# A nanobody against an Acinetobacter DUF4123 domain-containing protein

Target sequence: MINTDHPYFFINSLLDSESAYSLSKYTYLPDSLSDDRIINTISGEDFSIDYVNSILKSLKEDQELAFHSLVKTKSRKIYHIPMIDFSTSRLDREVYYRLKNFIDYKILSDMTFYSTGNSFHAYSSKLLTHKEWLKFMGSLLLVNPSNSSLKIIDNRWIGHRIMSGFSSLRWSNNSGIYKTLPKKTTFNLL

Starting nanobody (both chains are numbered sequentially): EVQLVESGGGLVQAGGSLRLSCAASGRTLSKYNMGWFRQAPGKERTFVARILKFAEYTYYADSVKGRFTISRDNAKNTVYLQMNSLKPEDTAIYYCAAVKLLIEDDEYDYWGQGTQVTVSS

All structures and binding effects described here were inferred by computation, not observed in experiments.

## CDR2 and CDR3 contacts

The first step was Phe54Tyr/Tyr59Arg, in the binder's CDR2. Phe54 lay against target Ser13, while Tyr59 packed on target Ser109 and Asp110 and hydrogen-bonded to Thr112. The modelled interface deteriorated sharply. Both new residues kept the packing, but the Thr112 bond disappeared, as did framework Asp62's links to target Lys100 and Tyr105. Arginine may have been a poor substitute for the phenol ring, though the swaps were not separated.

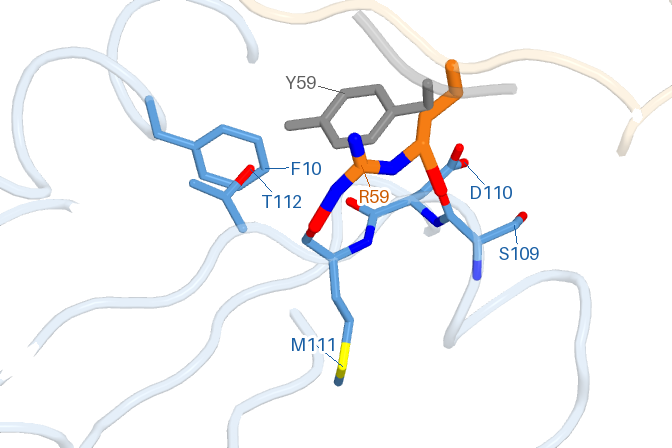
Tyr59Arg near target Ser109, Asp110 and Thr112, with the old side chain gray, the new one orange and target residues blue. These views use one predicted model apiece and draw its polar contacts as dashes; the text counts only contacts that most of the models share.

Leu101Phe enlarged a CDR3 residue resting on target Asp16 and Leu127. This was predicted to be very damaging. No reliable binding pose emerged, perhaps because the rigid ring needed more room than leucine.

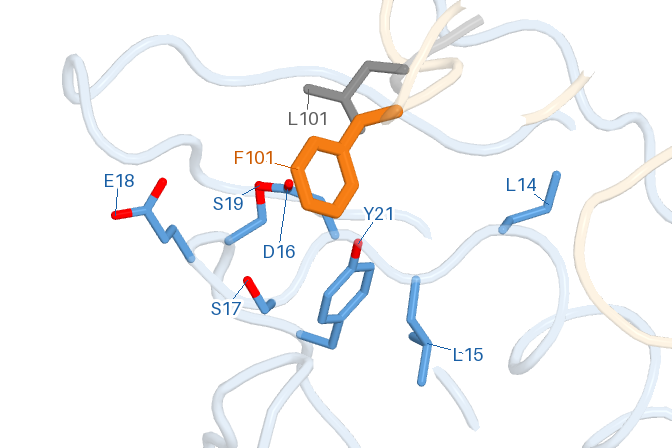
Leu101Phe, overlaid on the parent's pose, near target Leu14, Leu15 and Asp16.

## CDR2 along the target's helices

Tyr57Ser altered a residue that touched target Phe9, Phe10, Ser13 and Lys184 and hydrogen-bonded to the Phe10 backbone. The swap was expected to hurt badly. The binder could not be placed with confidence, probably because serine was too small to cover the target's phenylalanines.

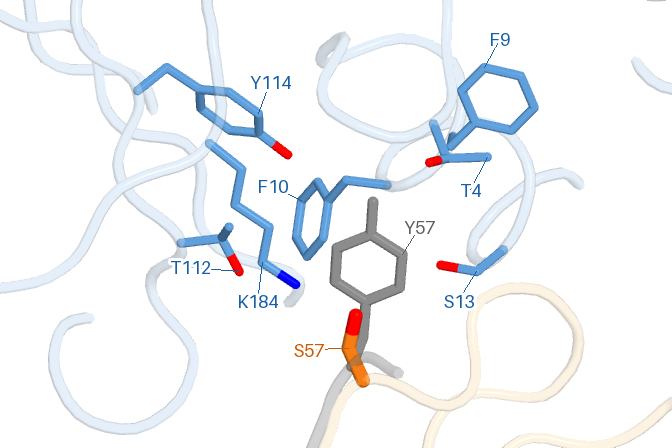
Tyr57Ser beside target Phe9, Phe10, Ser13 and Lys184.

Phe54Asn/Tyr57Phe changed the residue lying on target Ser13 and removed the hydroxyl from the ring against target Phe9 and Phe10. The modelled interface improved, and this design became the parent. Asn54 still touched Ser13. Phe57 gave up Ser13 and the backbone hydrogen bond, but kept Phe9, Phe10 and Lys184 and reached target Thr112. Aromatic packing apparently mattered more than the hydroxyl, although neither swap could be credited alone.

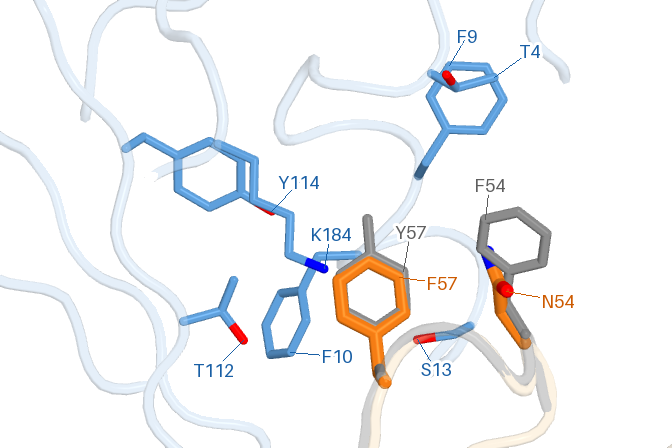
Tyr57Phe and Phe54Asn with target Phe9, Phe10, Ser13, Thr112 and Lys184.

Lys53Ser shortened a binder residue that packed on target Ser13 and hydrogen-bonded to the Leu15 backbone. It was predicted to be damaging. Ser53 bonded to the Ser13 backbone instead, losing both earlier contacts, which suggested that lysine's reach was useful.

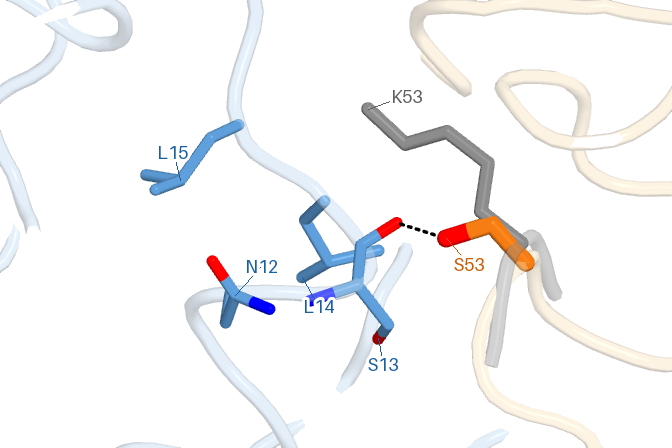
Lys53Ser next to target Ser13, Leu14 and Leu15.

Tyr59Pro replaced the ring that lay on target Ser109 and Asp110 and bonded to Thr112. A large deterioration of the modelled interface followed. Only the Asp110 contact survived. Proline had neither the length nor the hydroxyl to engage Thr112, and may also have strained the binder's backbone.

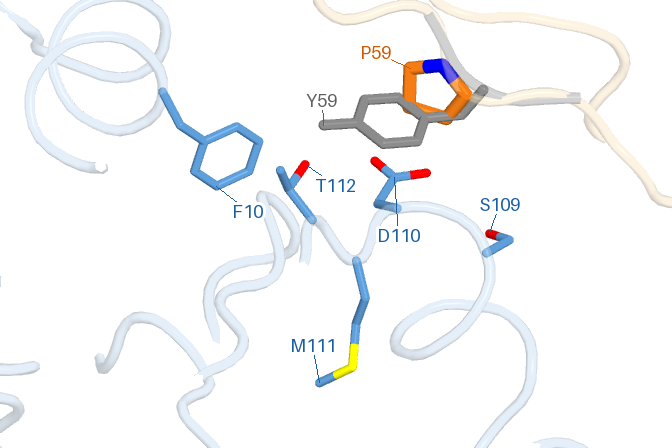
Tyr59Pro facing target Ser109, Asp110 and Thr112.

Leu52Phe/Tyr59Phe put a ring in place of the leucine nestled among target Phe10, Ser13, Leu14 and Ser125, and removed the hydroxyl bonded to target Thr112. Together they were expected to hurt considerably. Phe52 added a contact with target Asp110 and Phe59 one with Phe10, but the Thr112 bond was gone, along with binder Glu104's salt bridge to target Lys106. Crowding or lost polar contacts could have outweighed the extra packing.

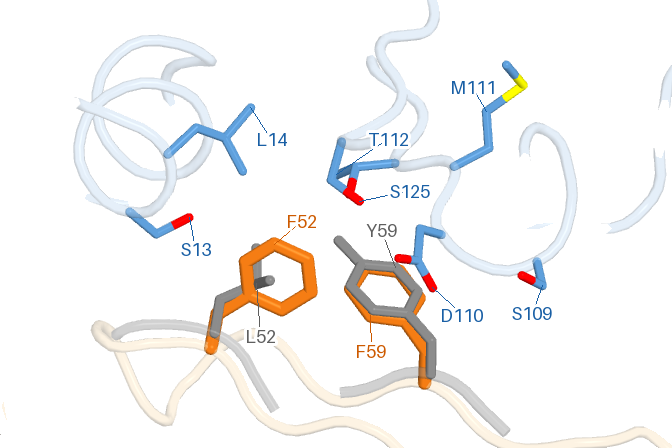
Leu52Phe and Tyr59Phe among target Ser13, Leu14, Asp110, Thr112 and Ser125.

## The patch around target Ser125

Leu102Gln made a CDR3 residue polar. The leucine had packed on target Ser125 and Lys126 and formed a backbone-to-backbone hydrogen bond with Leu127. The prediction was that this would hurt. The binder shifted: Gln102 traded those contacts for a hydrogen bond to target Asp16, and binder Leu52 left target Leu14 and Ser125. New bonds to target Tyr96 and Thr73 apparently did not compensate.

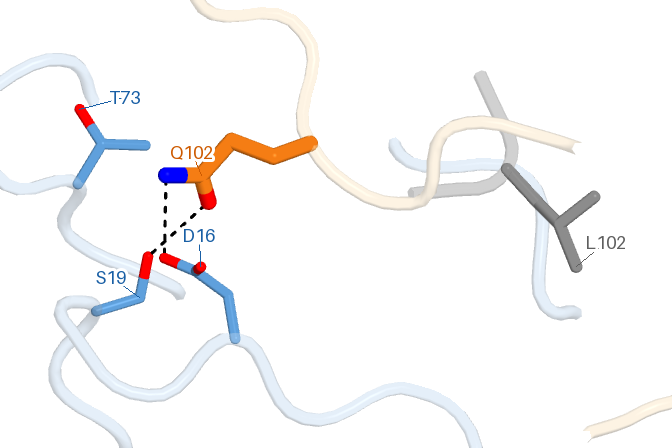
Leu102Gln, with the parent overlaid on the new pose, near target Asp16, Ser19 and Thr73.

Leu52Asn/Lys100Arg changed the leucine against target Phe10, Ser13, Leu14 and Ser125, plus a CDR3 lysine that only grazed target Asp16. The pair was predicted to be highly damaging and yielded no trustworthy pose. An amide against a largely hydrophobic patch was the likelier cause, but the arginine could not be excluded.

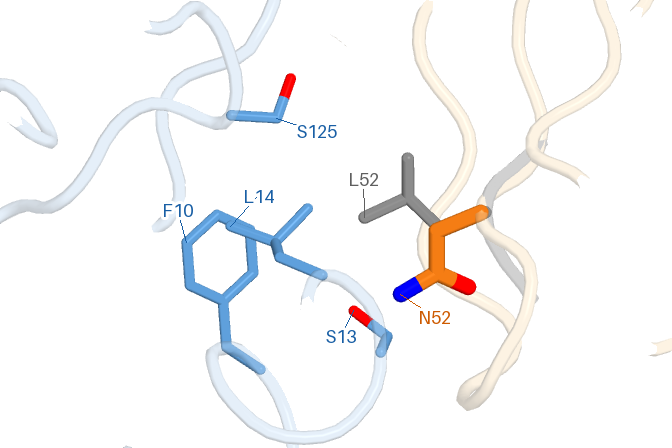
Leu52Asn, overlaid on the parent's pose, with target Phe10, Ser13, Leu14 and Ser125.

Leu52Tyr, made alone, changed the same contact with target Phe10, Ser13, Leu14 and Ser125. It was expected to hurt severely, and the pose was again uncertain. With phenylalanine and asparagine also faring poorly in their pairs, the site seemed to need leucine's modest size as well as its hydrophobicity.

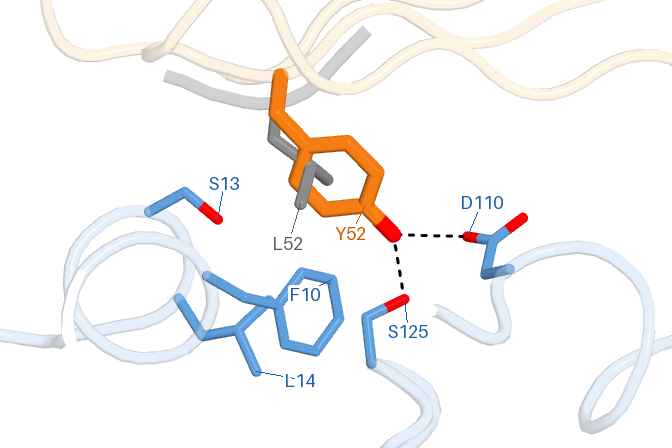
Leu52Tyr amid target Phe10, Ser13, Leu14 and Ser125.

## Around target Phe10 and Ser13

Phe57Val shrank the binder residue spanning target Phe9, Phe10, Thr112 and Lys184. The predicted damage was large, with no convincing placement of the binder. Since both valine and serine fared badly here, hydrophobicity alone seemed insufficient without a broad ring.

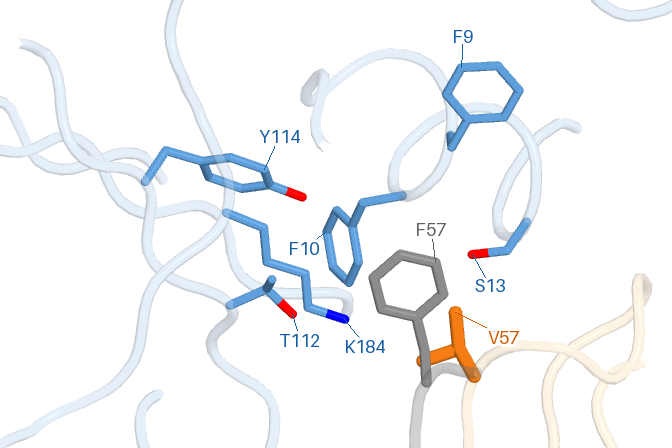
Phe57Val opposite target Phe9, Phe10, Thr112 and Lys184.

Asn33Asp added a negative charge to a CDR1 residue that just brushed target Ser13. The modelled interface deteriorated markedly. That light contact was unchanged and did not explain the result. Elsewhere, binder Lys53 lost its bond to target Leu15, binder Leu101 left target Asp16, and binder Glu104 exchanged its bridge to target Lys106 for a position near the like-charged target Asp104. The charge may have unsettled neighbouring loops.

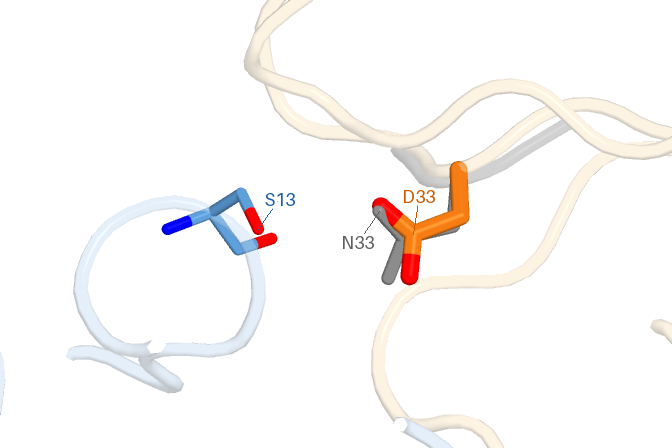
Asn33Asp near target Ser13.

## The Ser125–Leu127 loop and the CDR2 edge

Arg50Tyr/Leu102Ala removed a CDR2 arginine salt-bridged to target Asp110, though close to the like-charged Lys126, and trimmed the leucine on target Ser125 and Lys126. This combination was predicted to be severely damaging. No dependable pose was found, and either the lost charge pair or the lost packing could have been responsible.

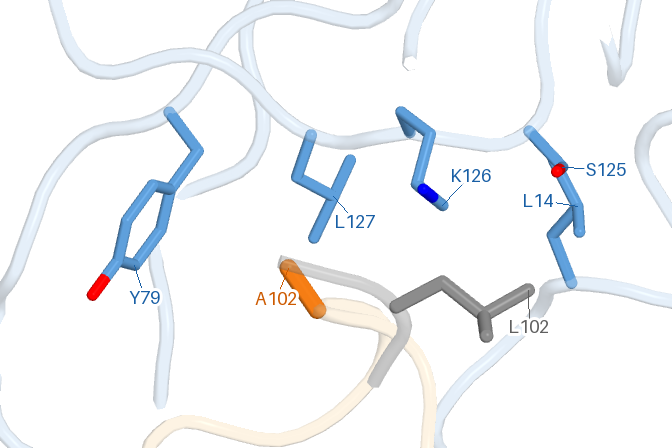
Leu102Ala, overlaid on the parent's pose, near target Leu14, Ser125, Lys126 and Leu127.

Leu102Pro constrained the binder residue that packed on target Ser125 and Lys126 and bonded to the Leu127 backbone. In the model, the interface deteriorated. The backbone bond persisted but the packing vanished, suggesting that the side chain made its own contribution.

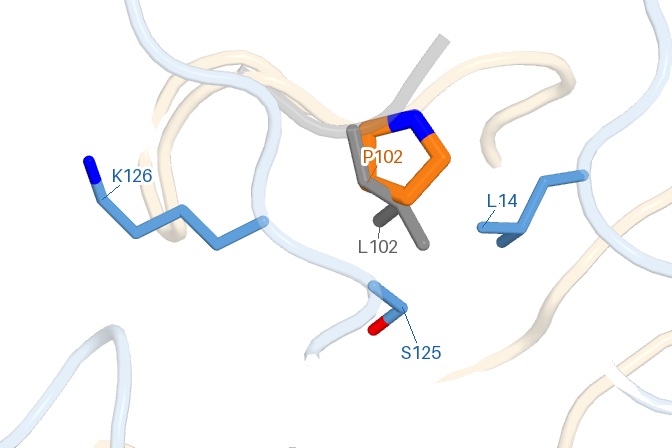
Leu102Pro beside target Leu14, Ser125 and Lys126.

Asn54Tyr returned a ring to the binder position touching target Ser13. This was expected to hurt. Tyr54 also reached target Asn12, and binder Glu56 gained a backbone hydrogen bond to target Lys184, so the contacts did not explain the decline. A large ring may simply have suited this polar spot less well.

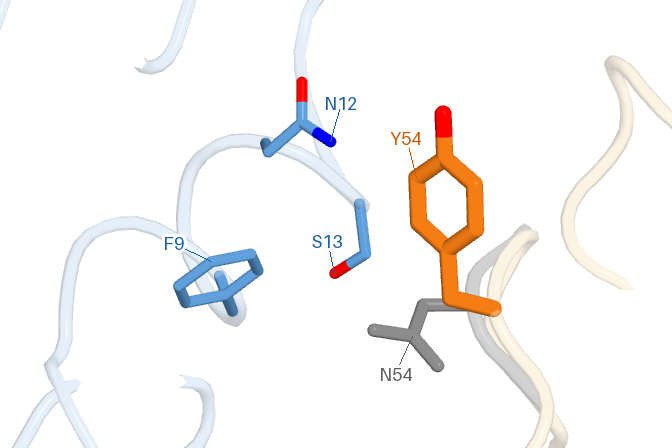
Asn54Tyr alongside target Phe9, Asn12 and Ser13.

Leu102Ile moved the branch point of the binder side chain lying on target Ser125 and Lys126. It was predicted to be advantageous and was carried forward. Ile102 no longer packed on Lys126 but kept Ser125 and the Leu127 backbone bond. Target Lys126 gained a hydrogen bond with binder Ile103's backbone and took binder Glu104 as its salt-bridge partner in place of Asp105. Isoleucine's preference for an extended backbone may have helped align CDR3 with this loop.

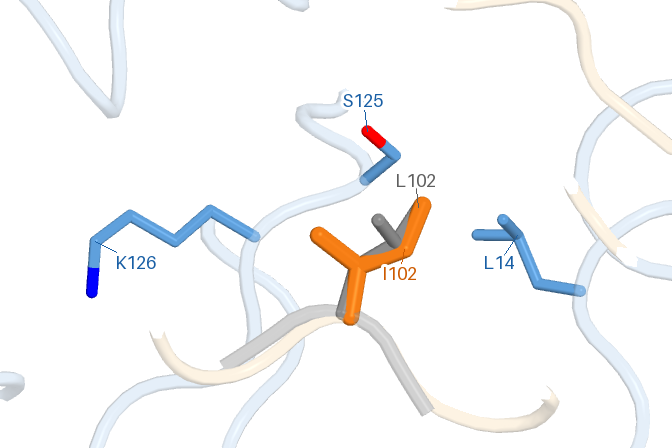
Leu102Ile next to target Leu14, Ser125 and Lys126.

## The whole interface

The best design carried Phe54Asn/Tyr57Phe/Leu102Ile. Its interface was modelled with confidence and predicted to be much better than the starting one.

Final sequence: EVQLVESGGGLVQAGGSLRLSCAASGRTLSKYNMGWFRQAPGKERTFVARILKNAEFTYYADSVKGRFTISRDNAKNTVYLQMNSLKPEDTAIYYCAAVKLIIEDDEYDYWGQGTQVTVSS

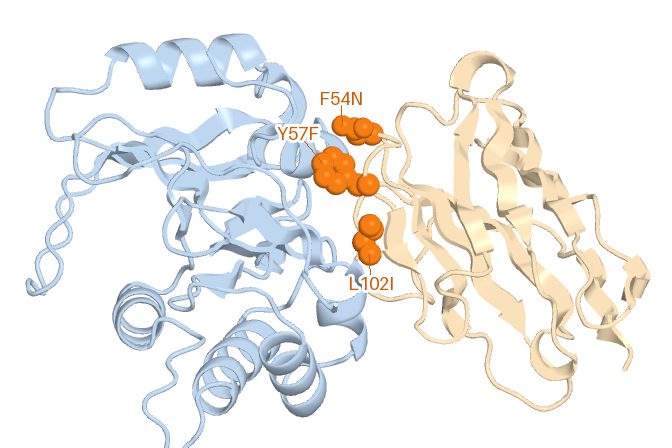
The final complex, with the target pale blue, the binder pale orange and the changed side chains as orange spheres.

The predictions favored a binder with an aromatic ring at 57 over target Phe9 and Phe10, leucine at 52 against target Phe10 and Leu14, and tyrosine at 59 bonding to target Thr112. They preferred a long lysine at 53 and asparagine over tyrosine at 54. In CDR3 they favored leucine at 101 and isoleucine at 102, with backbone bonds to target Lys126 and Leu127. Salt bridges from binder Arg50, Glu56, Asp62 and Glu104 to target Asp110, Lys184, Lys100 and Lys126, respectively, completed the modelled interface, though none was tested alone.

The predictions argued against rings at binder positions 52 and 101, small residues at 53 and 57, giving up Tyr59, glutamine or proline at 102, and aspartate at 33.